# Side-chain replacements in a nanobody against a cupin protein

The target is a cupin domain-containing protein from Hyphomicrobiales.

Target sequence: MSDRKTVEEQIMLMKKIEESRADTLWFGNTAVSILVSSADSADGVAIIEHHVPYGDGPPLHIHHSEDEIFYAISGEVLLEVAGVSRTLRAGDCVNAPKGVPHRFRVVSPEGARWLTVTRGADFETMVRTVSRVPTHAGLPTAAAPTPEMIEALTAACARNQIDIVGPPLMG

Starting nanobody, numbered sequentially along the chain: QLQLVESGGGLVQAGGSLRLSCTASGSPLGMGWFRQGPGKEREFVAYIIWYPGITYYADSVKGRFTISRDNAKNTLYLQMNSLKSEDTAVYYCAAFLGFSALDEVWGKGTRVTVSS

Folding the sequences together gives this model.
């Protein structure tokens, strides 16, 4: 057993780590947790956990500067990359390469959870710019965005090398 | 809430033309047309990103249909030329407001019937 000071230092370090992992935001109608920030990763890697309700998904878009790697944790996500669709389930991993259009839709009634892994700050910065601080645990109450939110989203995408290039996967 | 009002549907003979309109009560991120034929699932027809005006078409309508917008009137158009009997459907205007498909809005539809 290490001395008492060393144990207390380890406890304080673990609390600090837990506090950094509590970086949870509401991004549209989804909840995101920034598990590793590109600013805190020496190689510029970001890992974001997504919790997304049934039927949700983005329009067709391109990340010009970053690959977006999806690693599914739970639920079912219909992912389309370069026009080819695949349903992701727990343990599945797919790369949406930079410059290649993709979109997805959550098709499981319980919603879905997955990680995104990117290298660079662009996706993380866009997410942080347009997200808001949660007022309770879990998903936000679903709501249509205001005109101001739409403008902010459009601008944040443009500043971060993300182009919207087509419709969402409609239900 | 954003509201969408379609107009311009009707009966037209094969080979003819028809123009659909959809007026939005606000400024969506993008808008498009979908259709549902008798006994079929709803299918994509055409879509436009409101700014800067990039358009997309289903293969079945390329070269025959043209989607366009009037920013001043918040109005979406679908010009349908060289109509075929298989184009018979209820045509729906749809809009998405942001990055969430849950924020999609649909009109009530306008019926297009193409007779031979």
């Amino acid at each position: 057993m290490s001395d008492r000071k060393t144990v207390e230092e380890q406890i304080m370090l673990m609390k600090k780590i837990e506090e950094s992992r509590a970086d949870t935001l509401w991004f549209g109608n989804t909840a995101v947790s920034i598990l590793v920030s590109s600013a805190d990763s020496a190689d510029g890697v970001a890992i974001i956990e997504h919790h997304v309700p049934y039927g949700d998904g983005p329009p067709l878009h391109i990340h010009h500067s970053e690959d977006e790697i999806f690693y599914a944790i739970s639920g079912e996500v219909l992912l389309e990359v370069a026009g080819v669709s695949r349903t992701l389930r727990a343990g599945d991993c797919v790369n949406a390469p930079k410059g290649v259009p993709h979109r997805f839709r959550v098709v499981s009634p319980e919603g879905a959870r997955w990680l995104t892994v990117t290298r660079g700050a662009d996706f993380e910065t866009m997410v942080r710019t347009v997200s808001r601080v949660p007022t309770h645990a879990g998903l936000p109450t679903a709501a249509a965005p205001t005109p101001e939110m739409i403008e902010a989203l459009t601008a944040a995408c443009a500043r971060n090398q993300i182009d919207i290039v087509g419709p969402p996967l409609m239900g | 809430q954003l509201q969408l009002v379609e107009s311009g549907g009707g009966l037209v003979q094969a080979g003819g033309s028809l123009r659909l309109s959809c007026t939005a009560s606000g400024s969506p991120l993008g808008m498009g047309w979908f259709r549902q034929g008798p006994g079929k699932e709803r299918e994509f027809v055409a879509y436009i990103i409101w700014y800067p005006g990039i358009t997309y078409y289903a293969d079945s309508v390329k070269g025959r249909f043209t989607i366009s917008r009037d920013n001043a009137k918040n109005t979406l158009y679908l010009q349908m030329n060289s109509l075929k009997s298989e184009d018979t459907a209820v045509y729906y205007c749809a809009a998405f407001l942001g990055f969430s498909a849950l924020d999609e809005v649909w009109g009530k539809g306008t019926r297009v019937t193409v007779s031979s």

All structures and binding effects here are computed predictions, and experiments might show something different.

## 1. L97Q

L97Q leaves predicted binding about the same. The binder's leucine rests against target A144 and P145, while glutamine keeps only P145, suggesting that the A144 contact matters little. The starting sequence remains the working design.

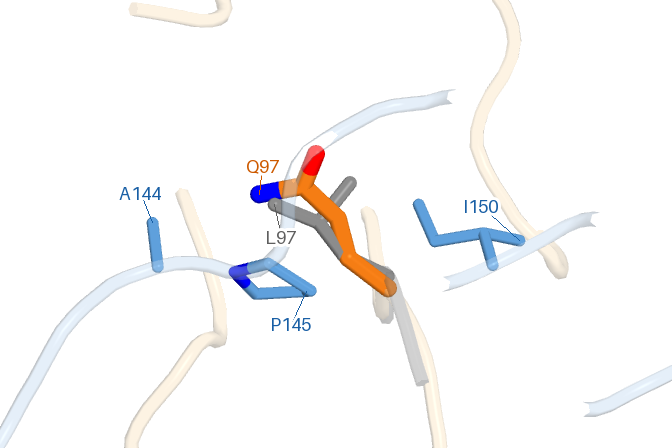
L97Q beside target A144, P145 and I150, with the old side chain gray, the new one orange and target residues blue. Here and below, any dashes link polar atoms that lie close in one sampled model; the text counts only contacts that most of the models share.

## 2. F99W

F99W gives a large predicted gain. Phenylalanine touches target F27 and L153. Tryptophan keeps both and also reaches P58, P59, H61, M126, C157, I162 and I164, so its larger ring system appears to fill a mostly nonpolar pocket more completely. Binder A101 also picks up target P168. This mutant becomes the working design.

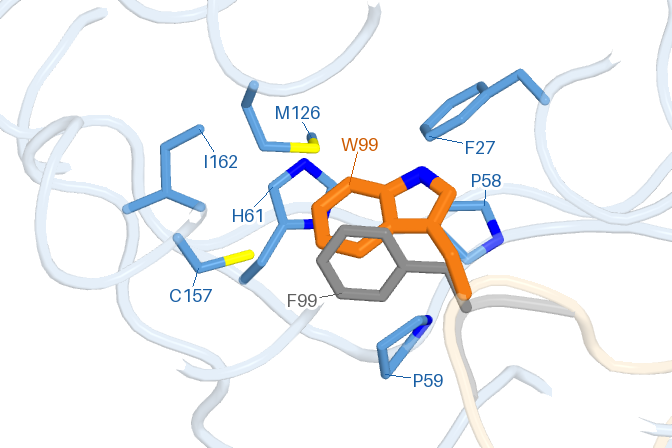
F99W among target F27, P58, P59, H61, M126, C157 and I162.

## 3. F96W

F96W is computed to be strongly unfavorable. Phenylalanine lies against target P167 and P168, whereas the mutant cannot be placed reliably on the target. Aromatic rings pair well with prolines, but this site may lack room for a larger one. F96 stays.

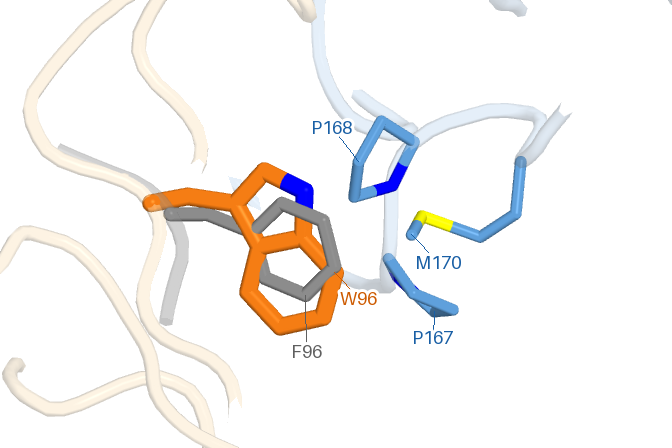
F96W near target P167, P168 and M170.

## 4. W99E

W99E is expected to reduce affinity sharply. Tryptophan's extensive pocket contacts give way to an uncertain binding arrangement. Glutamate would offer less nonpolar surface and bring a charge into greasy surroundings, both plausible costs. W99 is kept.

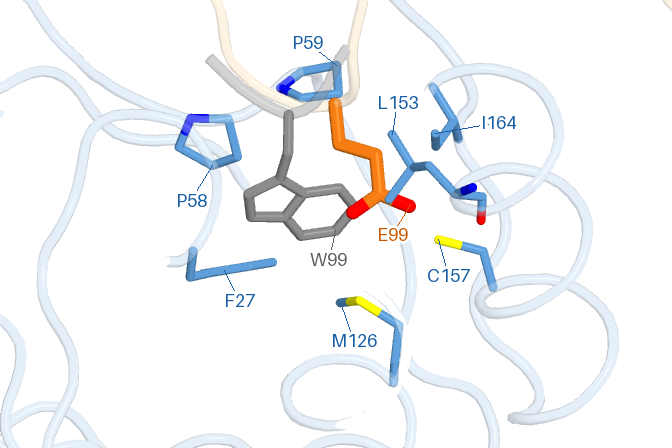
W99E laid onto the working design's pose, with target F27, P58, M126, L153 and I164.

## 5. W99N + L102H

The W99N + L102H mutant is predicted to bind far worse. In the working design, W99 fills its pocket and L102 touches target N29, P53, G55 and D56; the mutant has no dependable pose. Losing tryptophan could be enough to explain this, but the two effects cannot be separated. Neither replacement is kept.

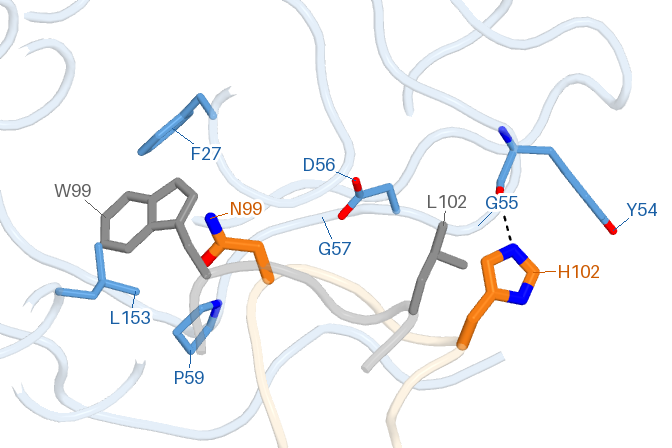
W99N + L102H with target F27, G55, D56, P59 and L153.

## 6. D103S

D103S brings a large predicted loss. Aspartate hydrogen-bonds to target N29 and sits against P145, while serine only grazes A143, A144 and P145. The shorter side chain probably cannot reach N29. New contacts elsewhere, including a salt bridge from binder E104 to target R105, do not compensate, and D103 stays.

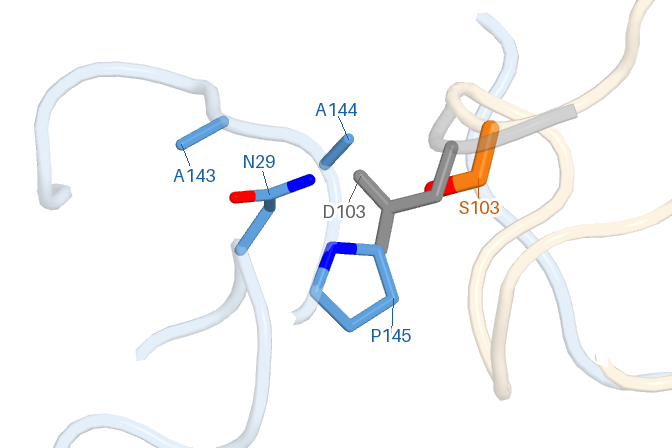
D103S beside target N29, A143, A144 and P145.

## 7. I49W + D103V

Together, I49W + D103V are computed to be highly unfavorable. Beforehand, binder I49 touches target V165 and binder D103 bonds to target N29; afterward, the model finds no convincing complex. Valine's side chain cannot form that hydrogen bond, which fits the D103S result, but tryptophan's share of the loss is unknown. Both are dropped.

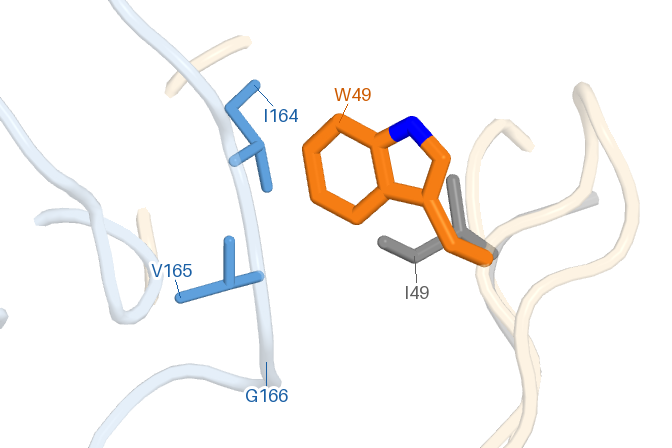
I49W laid onto the working design's pose, near target I164, V165 and G166.

## 8. A101Y

A101Y is expected to reduce affinity greatly. Alanine's backbone hydrogen-bonds to target D56 and G57. Tyrosine keeps the D56 bond and reaches target G28, N29, P145 and M149, but loses the G57 bond and the P168 contact. The bond from binder D103 to target N29 also disappears, suggesting that the bulky ring displaces the loop. A101 is retained.

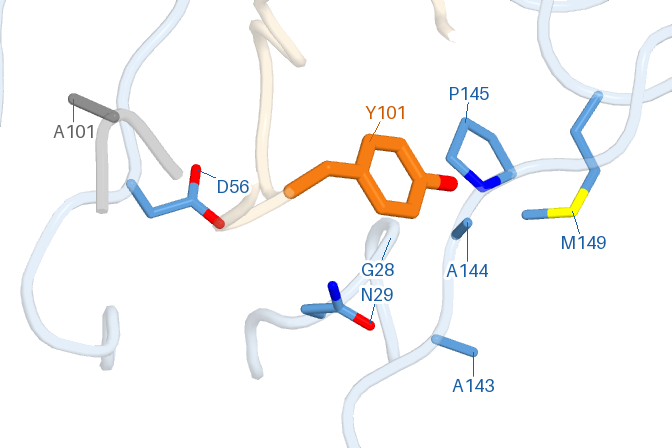
A101Y with the old binder laid onto the new pose, near target G28, N29, D56, P145 and M149.

## 9. S100H

With S100H, the nanobody is predicted to bind worse. Serine hydrogen-bonds to target N29 and D56. Histidine still bonds to D56, holds N29 through its backbone and touches further target residues, including F27 and T30. However, neighboring binder A101 loses its backbone bond to target G57, so the added bulk may disturb the loop's fit. S100 stays.

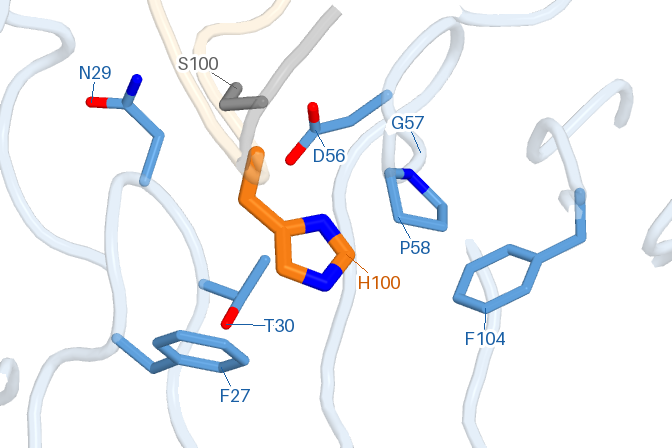
S100H among target F27, N29, T30, D56 and G57.

## 10. I49N

I49N is computed to be strongly favorable. Isoleucine's contact with target V165 is exchanged for a hydrogen bond from asparagine to the backbone of target I164. A small amide plausibly suits the exposed backbone of this strand. Nearby contacts shift too: binder Y47 gains target V165, and binder Y56 trades V165 for target L60. The working design now carries F99W + I49N.

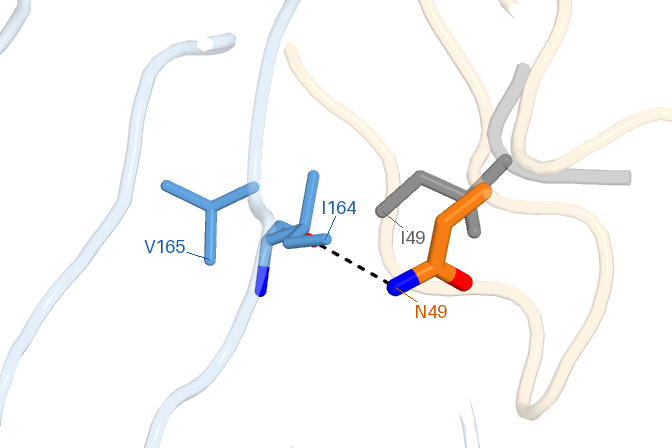
I49N next to target I164 and V165.

## 11. S100I

A large predicted loss follows from S100I. Serine bonds to target N29 and D56, while the mutant yields no trustworthy pose. Isoleucine is branched and has no hydroxyl, so it probably crowds the site while leaving those polar partners unsatisfied. The working design is unchanged.

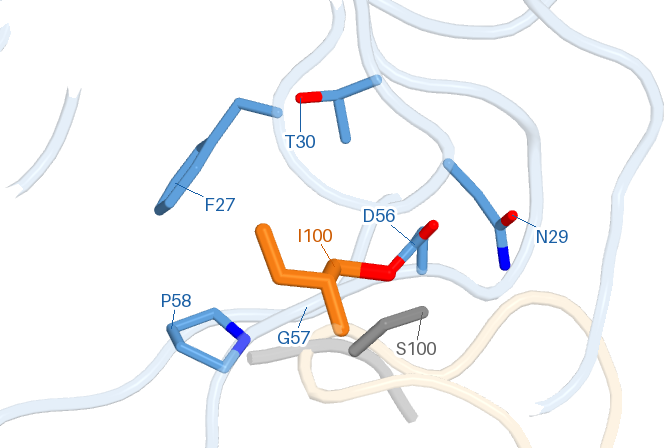
S100I with target F27, N29, T30, D56, G57 and P58.

## 12. Y47E + L97I

Y47E + L97I is expected to reduce affinity severely. Binder Y47 covers target V165, G166 and P167, and binder L97 meets target P145 and I150; the mutant's placement is uncertain. Since position 97 tolerates glutamine, losing the aromatic ring is the likelier cause, though this pair cannot establish it. Neither is carried forward.

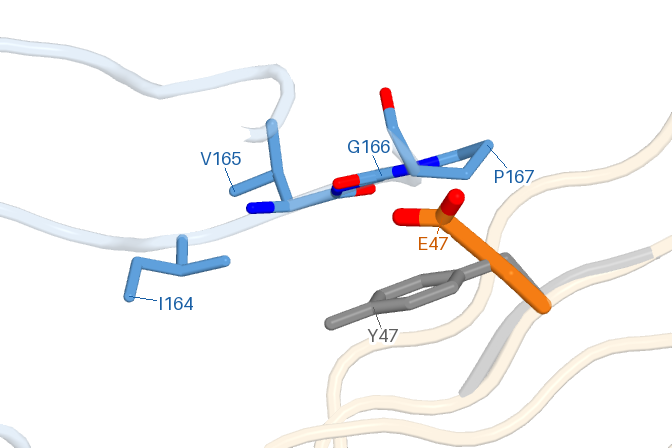
Y47E laid onto the working design's pose, along target I164 to P167.

## 13. S27Y + Y56A

S27Y + Y56A is computed to be roughly neutral. Binder position 27 only brushes target I150 with either side chain. At binder position 56, alanine gives up tyrosine's contact with target L60 and scarcely reaches V165. Neither position seems critical, unless their effects cancel, and the pair is not adopted.

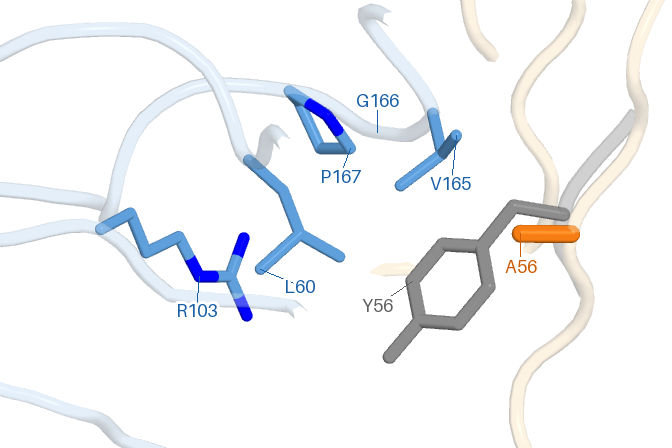
Y56A near target L60, R103, V165, G166 and P167.

## 14. Y47L

The Y47L mutant is predicted to bind much worse. Of tyrosine's contacts with target V165, G166 and P167, leucine keeps only G166, and binder Y56 also loses target L60. Being hydrophobic is apparently not enough: a broad, flat ring may be needed to cover the backbone that glycine leaves open. Y47 stays.

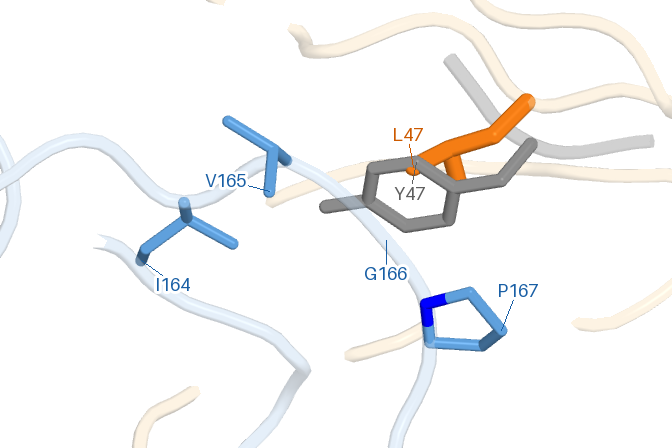
Y47L alongside target I164, V165, G166 and P167.

## 15. P28A

P28A makes no appreciable difference to predicted affinity. Proline and alanine each just skim target I150, as expected of a position at the rim of the interface. The working design keeps P28.

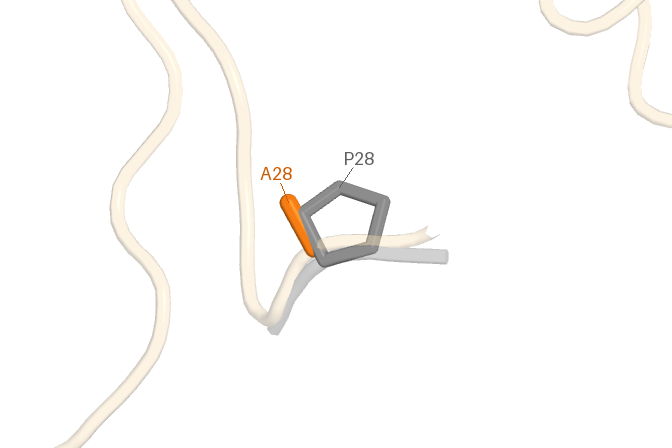
P28A, with no target residue close enough to be drawn.

## 16. P52T + E104T

P52T + E104T is expected to enhance affinity. Binder position 52 makes no lasting target contact before or after. Binder E104 has none either, but T104 settles against target M170, perhaps helped by its methyl group. Binder W106 gains M170 as binder R42 loses it, and binder Y51 and Y56 gain target T154 and G166, respectively. Neither replacement can be credited alone, and both enter the working design.

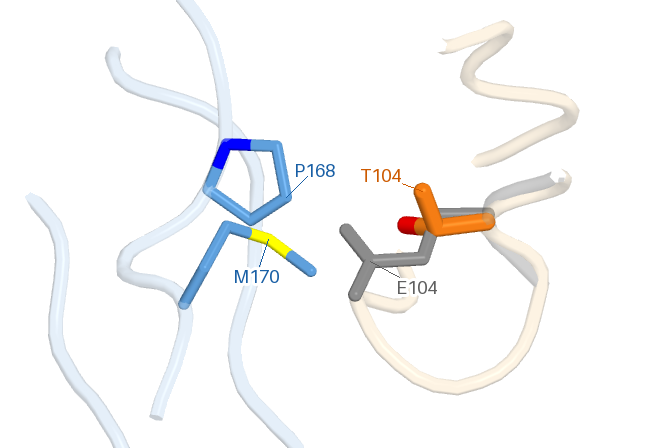
E104T beside target P168 and M170.

## 17. Y56R

Predicted binding is essentially unchanged by Y56R. Tyrosine touches target L60, G166 and P167, while arginine retains only L60. As with the earlier mutant containing Y56A, the ring seems dispensable. Y56 stays in the working design.

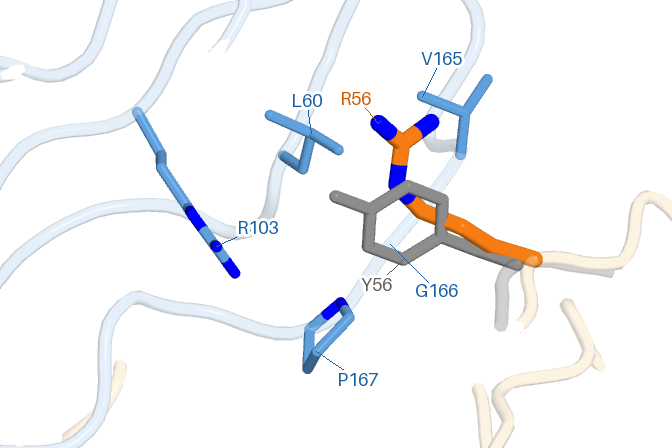
Y56R with target L60, R103, V165, G166 and P167.

## 18. S100Y

S100Y produces a large predicted loss. Tyrosine presses against target F27, T30, D56, G57, P58 and F104 but forfeits serine's hydrogen bonds to N29 and D56. Those bonds appear to matter more than added surface, which may be why histidine, still bonded to both partners, fares less badly than isoleucine or tyrosine. S100 is kept.

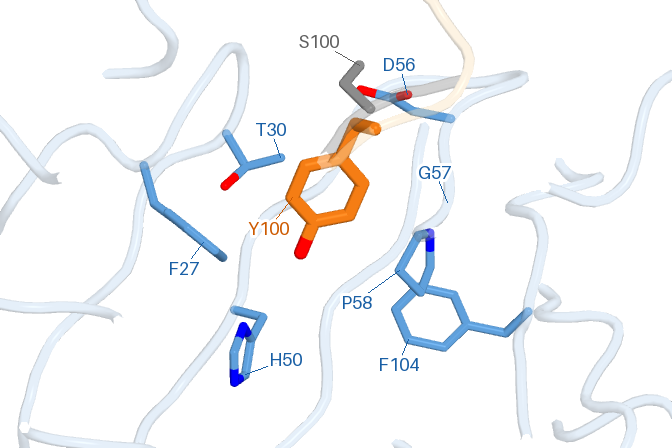
S100Y among target F27, T30, D56, G57, P58 and F104.

## What the predictions favor

The best design in the series carries I49N + P52T + F99W + E104T and is predicted to bind far better than the start, with a confidently modelled interface.

Final sequence: QLQLVESGGGLVQAGGSLRLSCTASGSPLGMGWFRQGPGKEREFVAYINWYTGITYYADSVKGRFTISRDNAKNTLYLQMNSLKSEDTAVYYCAAFLGWSALDTVWGKGTRVTVSS

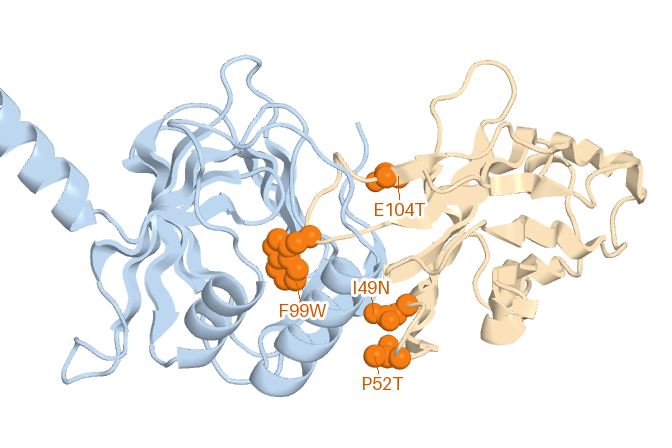
The whole final complex, with the target pale blue, the binder pale orange and the side chains that differ from the start as orange spheres.

The predictions favor a large aromatic anchor followed by a closely fitted loop. Tryptophan at binder position 99 fills the pocket around target F27, P58, M126 and L153. Next to it, the small binder residues S100 and A101, together with D103, supply hydrogen bonds to target N29, D56 and G57.

Along target I164 to P168, the preferred binder residues are asparagine at 49 for a bond to the target backbone, tyrosine at 47 for flat coverage, and phenylalanine at 96 against the prolines. Binder F34, T104 and W106 gather around target M170, although T104 is supported only in combination with T52. Binder positions 27, 28, 56 and 97 each tolerate at least one replacement.

The changes to avoid, according to the predictions, are smaller polar or charged residues at binder position 99, extra bulk at 96, 100 or 101, and loss of the ring at 47 or the aspartate at 103. In the loop after the anchor, added contacts do not appear to repay a disrupted set of hydrogen bonds.